# Recognition of a heavy-metal-associated domain-containing protein by a minibinder

The target was a heavy-metal-associated domain-containing protein from Flavobacteriaceae.

Target sequence: MKAIAKIGNLISNNDKLMILRNLGRIMDIRVIDLEVDTGKLIFLYYSPIALEQVKQELWRIGYPIRHFKFLSTLCPNLQDDSSTETAFA

Starting binder: HNLLSKKGGLEAEFSVGFDENDNVSDIDVKEALEAVKKHGEDEGFDATFRYFATQYLENNWDKISEKKKKEILEILKLIEQ

This is the structural model for those sequences.
Amino acid sequence: MKAIAKIGNLISNNDKLMILRNLGRIMDIRVIDLEVDTGKLIFLYYSPIALEQVKQELWRIGYPIRHFKFLSTLCPNLQDDSSTETAFA
Amino acid sequence: HNLLSKKGGLEAEFSVGFDENDNVSDIDVKEALEAVKKHGEDEGFDATFRYFATQYLENNWDKISEKKKKEILEILKLIEQ
């Protein structure tokens, strides 16, 4: 599951480093990219609770999320069938 | 010119906006509704939509148009199937 967050007050590389440091404490996400020029954080998550943790943490340190955009992979090319070598018993 | 643009991803998306008090203040569901009707969506998308849509409806019930309420409730109903 992939989210794109629009972050307020993100204007410098120092802001980026502060955000990345604080997000590194959240285990249920994986940061893909943080774009200073657009103010966008791109990350993976696997529960809505993780999203709330990201939102709450960034709000606490002065970088409020203004928008989330969520993308569904309706026709995923991800073939986890290669992991099906573990046969059903 | 670019045949790659014809490959257009089959993606459903929705957007959630937050107000100055960090409350859900808007949801854009236009593409989400159409995608759910045609293809369904993955488990993570369903859980995410349900989480934010319920907050939006709960916190803004009196401010939301009846048309938008119906759209959101329709998506929630389809997700439960």
């Amino acid at each position: 599951m992939k989210a794109i967050a629009k972050i307020g007050n993100l204007i410098s590389n120092n802001d980026k480093l502060m955000i990345l440091r604080n997000l590194g404490r959240i285990m249920d996400i994986r940061v893909i990219d943080l774009e200073v020029d657009t103010g966008k954080l791109i990350f993976l998550y696997y529960s809505p609770i993780a999203l709330e943790q990201v939102k709450q943490e960034l709000w606490r340190i002065g970088y409020p999320i203004r928008h989330f955009k969520f993308l569904s992979t309706l026709c995923p090319n991800l073939q986890d069938d290669s992991s099906t070598e573990t046969a059903f018993a | 010119h670019n045949l790659l643009s014809k490959k257009g991803g089959l993606e459903a998306e929705f957007s959630v906006g937050f107000d100055e008090n960090d409350n859900v203040s808007d949801i854009d569901v236009k593409e989400a509704l159409e995608a759910v009707k045609k293809h369904g969506e993955d488990e993570g998308f369903d859980a995410t939509f349900r989480y934010f849509a319920t907050q939006y409806l709960e916190n803004n019930w009196d401010k939301i148009s009846e048309k938008k309420k119906k759209e959101i409730l329709e998506i929630l109903k389809l997700i439960e199937q």

All structures were computer models, and the effects on binding were predicted from them, not measured.

## The binder's strand and its flanking loops

The first mutant, D22N, was predicted to destabilize the complex. In a loop after the binder's first strand, Asp22 had rested against the target's Lys55 and Trp59, forming both a salt bridge and a backbone hydrogen bond with the lysine. With the neutral amide, the binder could not be placed reliably, so there were no new contacts to explain the result. The starting design remained the template, the best design so far, on which the next mutant was built.

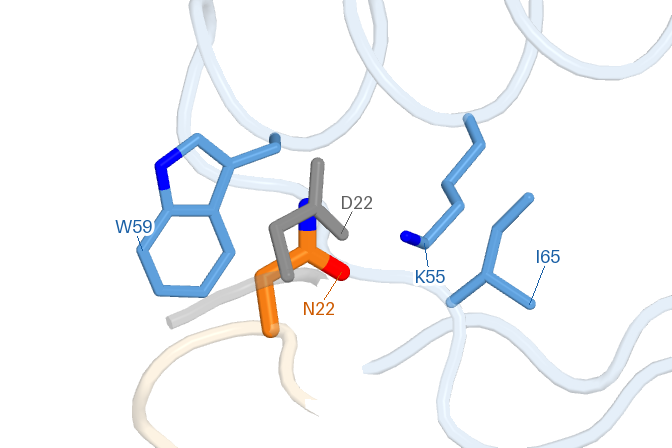
D22N near the target's Lys55, Trp59 and Ile65, with the old side chain in gray, the new one in orange and target residues in blue. Here and below, any dashes link polar atoms that lie close in one sampled model; only those that persist from model to model count as bonds in the text.

G17Y, in the strand itself, was predicted to stabilize the complex. Gly17 had only grazed the target's Arg66 and His67, whereas the tyrosine lay against His67. The gain probably came from this added ring contact, perhaps helped by tyrosine's greater preference for strands. This mutant became the template.

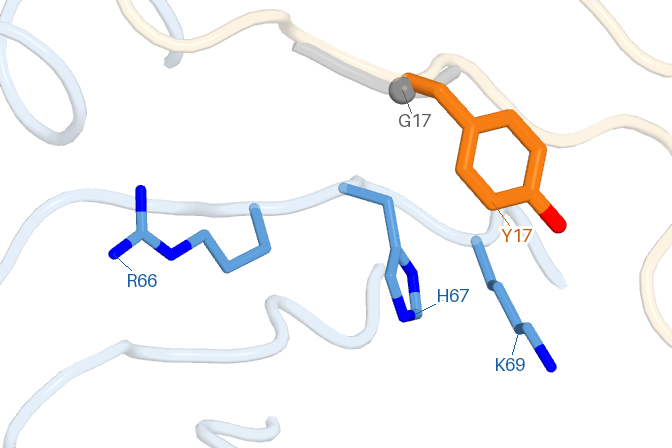
G17Y beside the target's Arg66, His67 and Lys69.

For E11L, in the loop before the strand, the prediction was strong destabilization. Glu11 had shared a backbone hydrogen bond with the target's Ser72, but leucine merely brushed Ser72 and Thr73. The binder shifted, and despite some new packing, its Thr48 lost contacts with the target's Tyr45 and Phe70. A side chain can apparently matter even where the contact is made by the main chain.

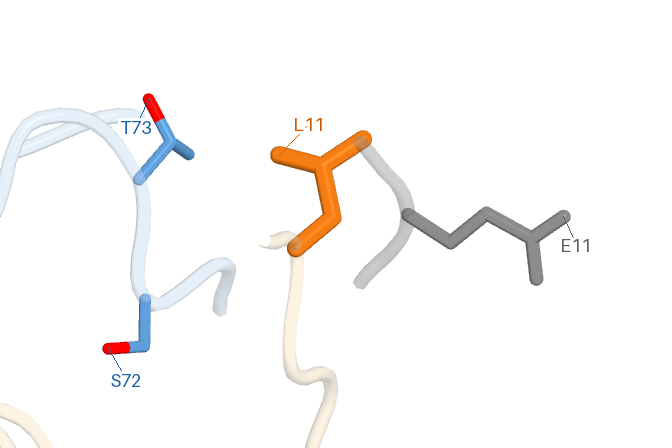
E11L near the target's Ser72 and Thr73, with the old binder laid onto the new pose.

## The binder's third helix

F45Q was predicted to destabilize the complex severely. In the template, the binder's Phe45 lay against the target's Met1; with glutamine, no dependable binding arrangement emerged. An aromatic ring is a good partner for methionine, and a polar amide was presumably a poor substitute.

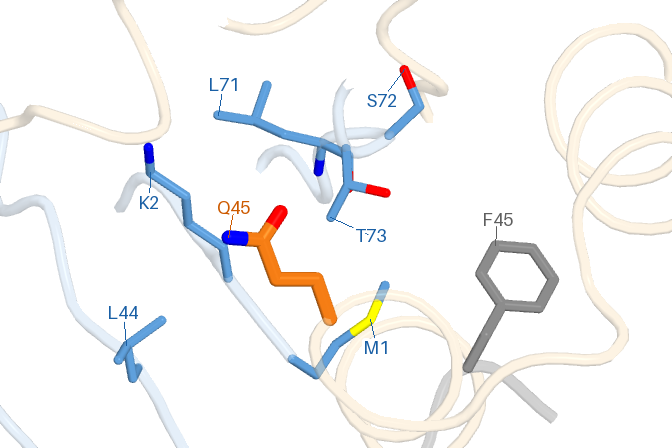
F45Q laid onto the template's pose, among the target's Met1, Leu44, Leu71 and Ser72.

The A47G mutation left predicted stability about the same. Removing the methyl group reduced packing against the target's Pro48 to a glancing touch, while the binder's Phe45 gained contact with the target's Leu71. Either the methyl contributed little or the two changes offset each other. The template kept alanine.

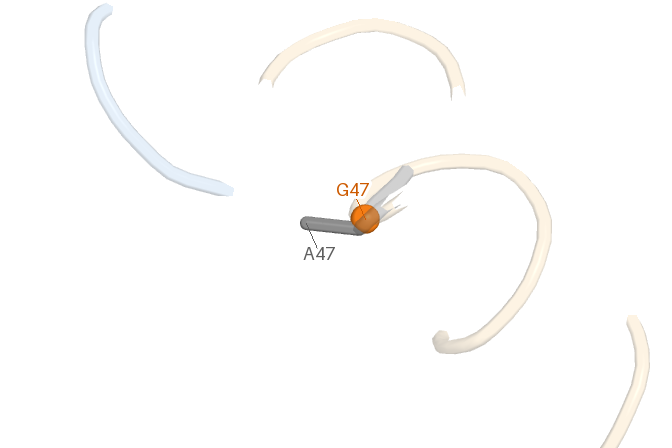
A47G, with no target residue close enough to be drawn.

A large destabilization was predicted for T48Y. The binder's Thr48 had hydrogen-bonded to the target's Tyr45 and nestled against both that ring and Phe70. Tyrosine reached the target's Met1 instead, and the binder moved, costing its Asp22 the backbone hydrogen bond and packing with the target's Lys55. Although tyrosine also carries a hydroxyl, it was probably too large for the space threonine filled.

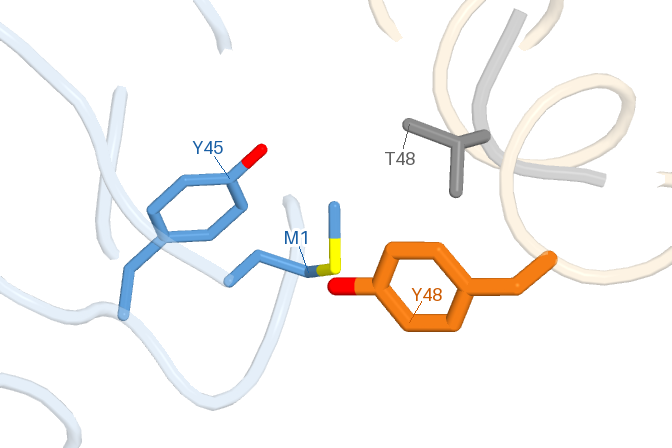
T48Y near the target's Met1 and Tyr45, with the old binder laid onto the new pose.

## The loop facing the target's helix, and the interface margins

D22G was predicted neither to stabilize nor to destabilize the complex appreciably, and it was not retained. Glycine kept the backbone hydrogen bond to the target's Lys55 but gave up the salt bridge and the packing against Lys55 and Trp59. This suggested that the charge pair added little, as is common where water competes for both partners.

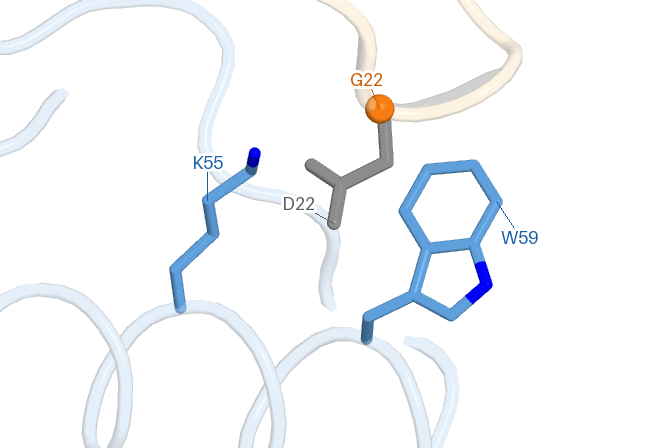
D22G beside the target's Lys55 and Trp59, with the old binder laid onto the new pose.

In the binder's second helix, K38L made essentially no difference to predicted stability. Neither lysine nor leucine engaged the target consistently, so the more hydrophobic side chain had no evident partner. The binder's Phe45 again picked up the target's Leu71 without net benefit, and the template was unchanged.

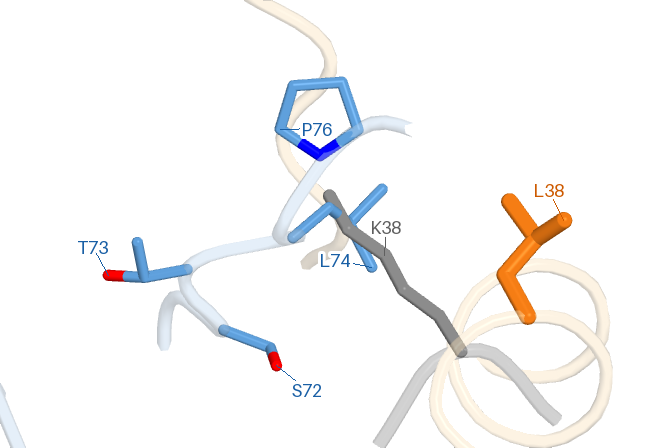
K38L with the target's Ser72, Thr73, Leu74 and Pro76.

D22N, now made on the template containing Tyr17, was predicted to stabilize the complex. Asparagine lost the salt bridge but preserved the backbone hydrogen bond to the target's Lys55 and the packing against Lys55 and Trp59. The binder shifted, and its Tyr51 gained packing against the target's Glu52, which may have contributed. Only Tyr17 distinguished this mutant from the first, so the effect of D22N appeared to depend on its background, perhaps because the strand was now better anchored. The design with both G17Y and D22N became the template.

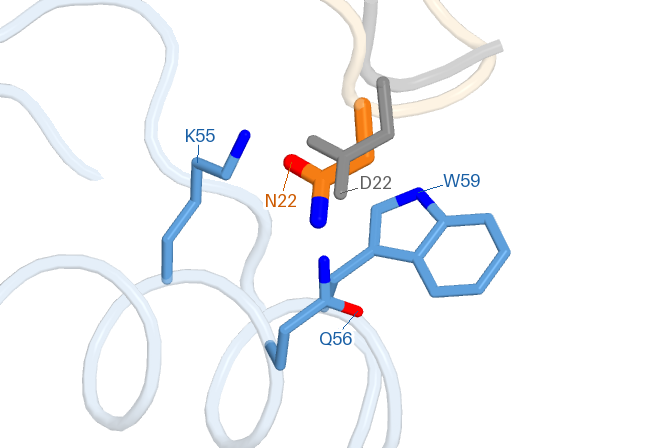
D22N beside the target's Lys55, Gln56 and Trp59.

Predicted stability held steady with D46Y, which was not carried forward. Although position 46 adjoined Phe45 in the binder's third helix, neither aspartate nor tyrosine made a lasting contact with the target. The added ring seemingly had nothing to bind.

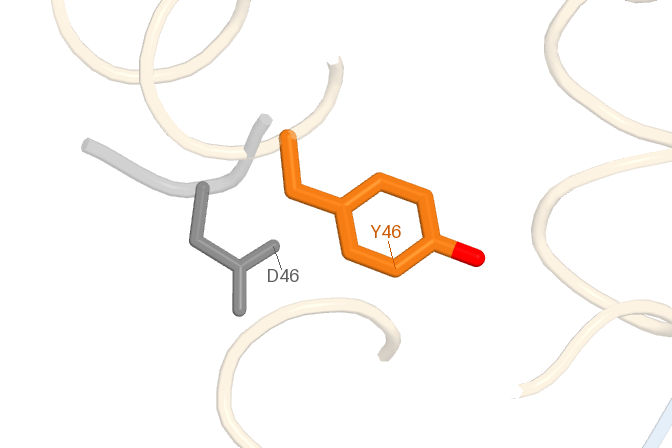
D46Y, with no target residue near enough to be shown.

E20D, in the loop following the strand, was predicted to destabilize the complex greatly. Glu20 had only skimmed the target's Trp59, yet shortening it by one methylene left the binder without a well-defined placement. The contacts did not explain so large an effect; an altered loop conformation was one possibility.

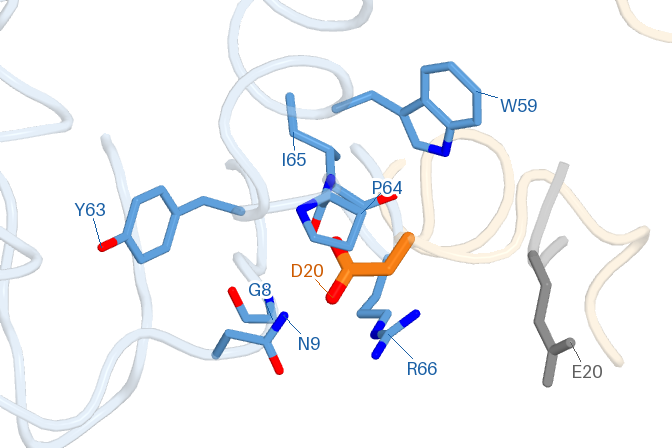
E20D laid onto the template's pose, near the target's Trp59, Tyr63, Pro64, Ile65 and Arg66.

With N22S, the complex was predicted to be strongly destabilized. Asn22 had provided a backbone hydrogen bond to the target's Lys55 and packing against Lys55 and Trp59, whereas the serine mutant gave no trustworthy model of the interface. Smaller size alone was an unlikely cause, because glycine had been tolerated here.

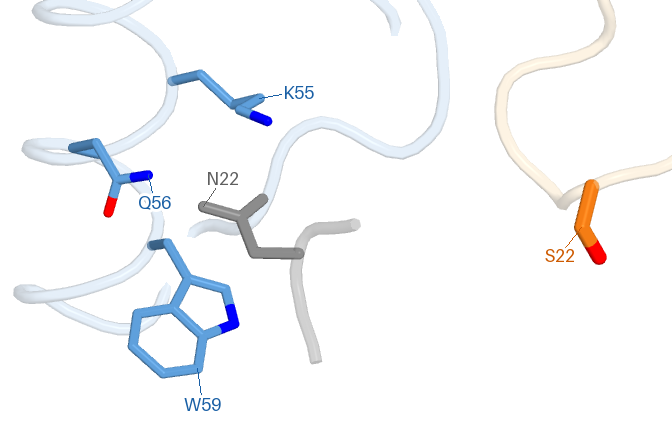
N22S laid onto the template's pose, beside the target's Lys55, Gln56 and Trp59.

## Between the target's helix and strand

The binder strand mutation F18V was predicted to destabilize the complex markedly. Phe18 had spanned the target's helix and strand, touching Lys55, Ile65, His67 and Phe68. Valine kept the backbone hydrogen bond with the target's Arg66 and touched Lys55, Arg66 and Phe68, but no longer reached Ile65 or His67. The binder shifted, its Asn22 lost packing against the target's Lys55, and a new salt bridge from its Glu13 to the target's Lys69 did not compensate. Valine suits strands well, but this site seemed to need the ring's reach.

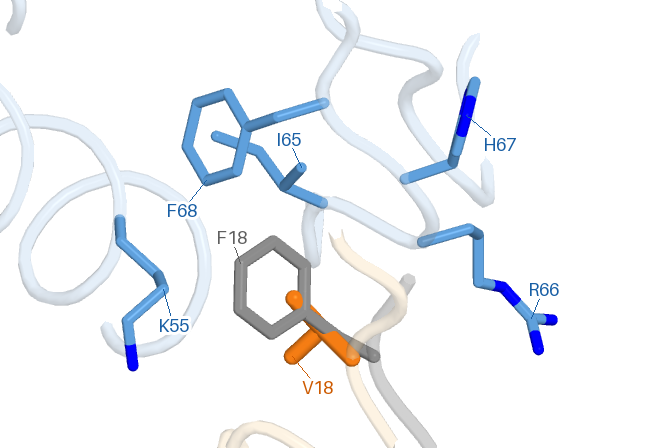
F18V among the target's Lys55, Ile65, Arg66, His67 and Phe68.

N22I brought a large predicted destabilization. In place of Asn22's contacts with the target's Lys55 and Trp59, there was no reliable interface to inspect. Aspartate, asparagine and glycine readily adopt turn conformations that are less favorable for serine and especially isoleucine. Loop geometry might therefore explain the pattern in designs containing Tyr17, although the first mutant showed that asparagine alone was not sufficient.

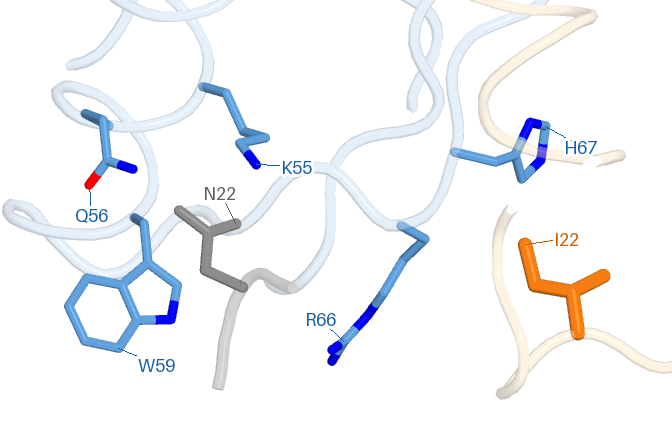
N22I laid onto the template's pose, near the target's Lys55, Gln56, Trp59, Arg66 and His67.

## The target's Ser72 loop and the paired strands

A12L was predicted to destabilize the complex substantially. Like alanine, leucine in this binder loop formed a backbone hydrogen bond with the target's Ser72, and it added packing against Ser72 and Leu74. The binder also shifted, gaining backbone hydrogen bonds from its Gly44 and Phe45 to that serine. However, its Thr48 lost the hydrogen bond to the target's Tyr45 and the contact with Phe70, and its Tyr51 lost the hydrogen bond to the target's Glu52. The extra bulk appeared to unseat the third helix.

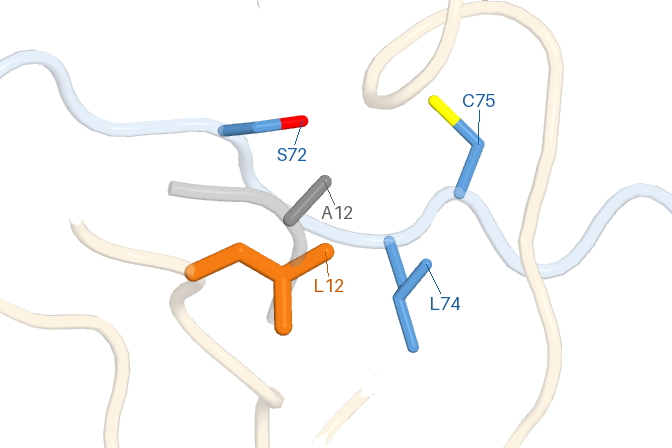
A12L beside the target's Ser72, Leu74 and Cys75.

The loop mutation D42A was predicted to leave stability much as it was. The binder's Asp42 had hydrogen-bonded to the target's Ser72, while alanine made no persistent contact. That bond therefore seemed dispensable, but removing it offered no advantage, and the template kept aspartate.

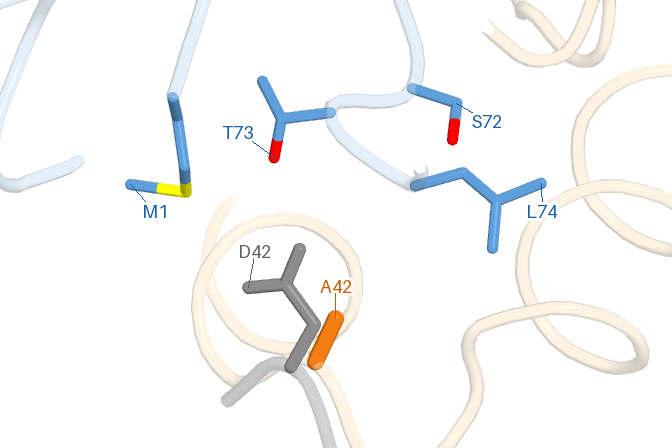
D42A with the target's Met1, Ser72, Thr73 and Leu74.

Severe destabilization was the prediction for F14K. In the binder's strand, Phe14 had engaged the target's Phe70 through both a backbone hydrogen bond and packing, and the lysine mutant could not be positioned with any certainty. Lysine can make the same backbone bond, so the likelier problem was a flexible, charged side chain in an aromatic cluster.

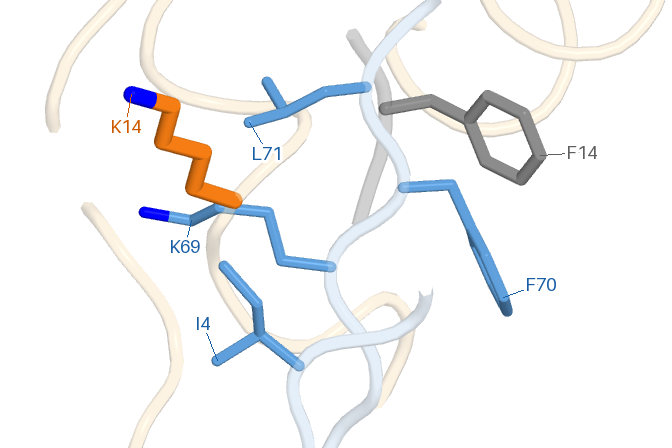
F14K laid onto the template's pose, near the target's Ile4, Lys69, Phe70 and Leu71.

Y17P was predicted to destabilize the complex sharply. Tyr17 had lain against the target's His67, and with proline no credible arrangement was found. Loss of the ring was probably not the whole cause, since the starting design had formed a modelled interface with glycine here. Proline lacks an amide hydrogen and restricts the backbone, so it likely distorted the strand.

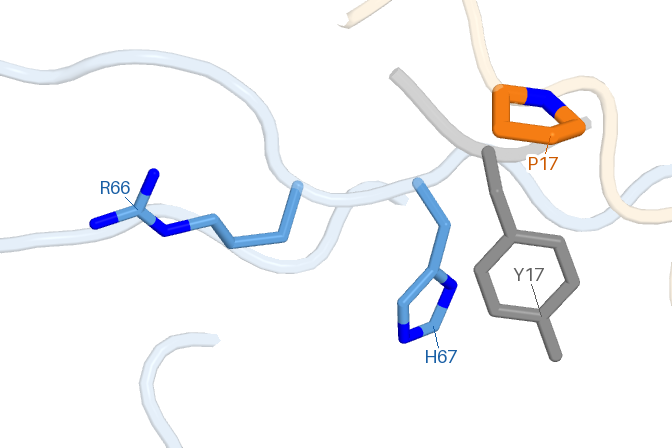
Y17P laid onto the template's pose, beside the target's Arg66 and His67.

## The whole interface

The best design carried G17Y and D22N. Its interface was modelled with confidence, and its complex was predicted to be far more stable than that of the starting binder.

Final binder: HNLLSKKGGLEAEFSVYFDENNNVSDIDVKEALEAVKKHGEDEGFDATFRYFATQYLENNWDKISEKKKKEILEILKLIEQ

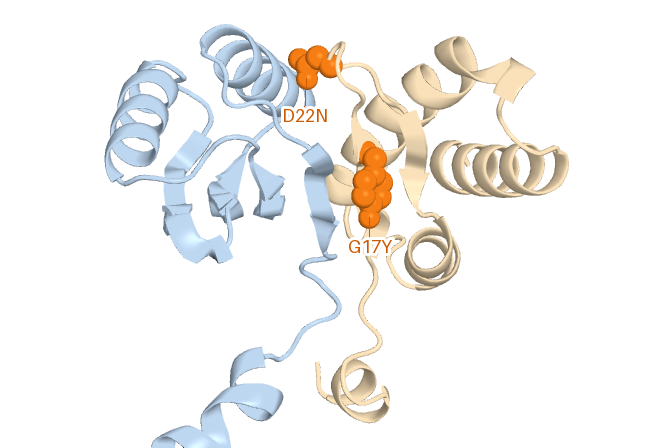
The final complex, with the target in pale blue, the binder in pale orange and the side chains of the binder's Tyr17 and Asn22 as orange spheres.

The predictions favored a binder that paired its backbone with the target's, joining binder positions 12, 14, 16 and 18 to the target's Ser72, Phe70, Phe68 and Arg66, respectively. Along this strand they favored aromatic side chains: Phe14 against the target's Phe70, Tyr17 against its His67, and Phe18 between its helix and strand. At binder position 22, asparagine did best once Tyr17 was present, and no salt bridge was needed.

The binder's third helix supplied the other half of the modelled interface. There the predictions favored an aromatic ring at position 45 and a compact threonine at 48, hydrogen-bonded to the target's Tyr45. The binder's Tyr51 and Phe52 also made contacts but were never mutated, while the changes at its positions 38, 42, 46 and 47 mattered little.

The predictions disfavored added bulk at binder positions 12 and 48, polar or charged replacements for Phe14 and Phe45, a smaller side chain at 18, and proline in the strand. They also called for care in the binder's flanking loops, where leucine at 11, aspartate at 20, and serine or isoleucine at 22 were each expected to weaken binding greatly.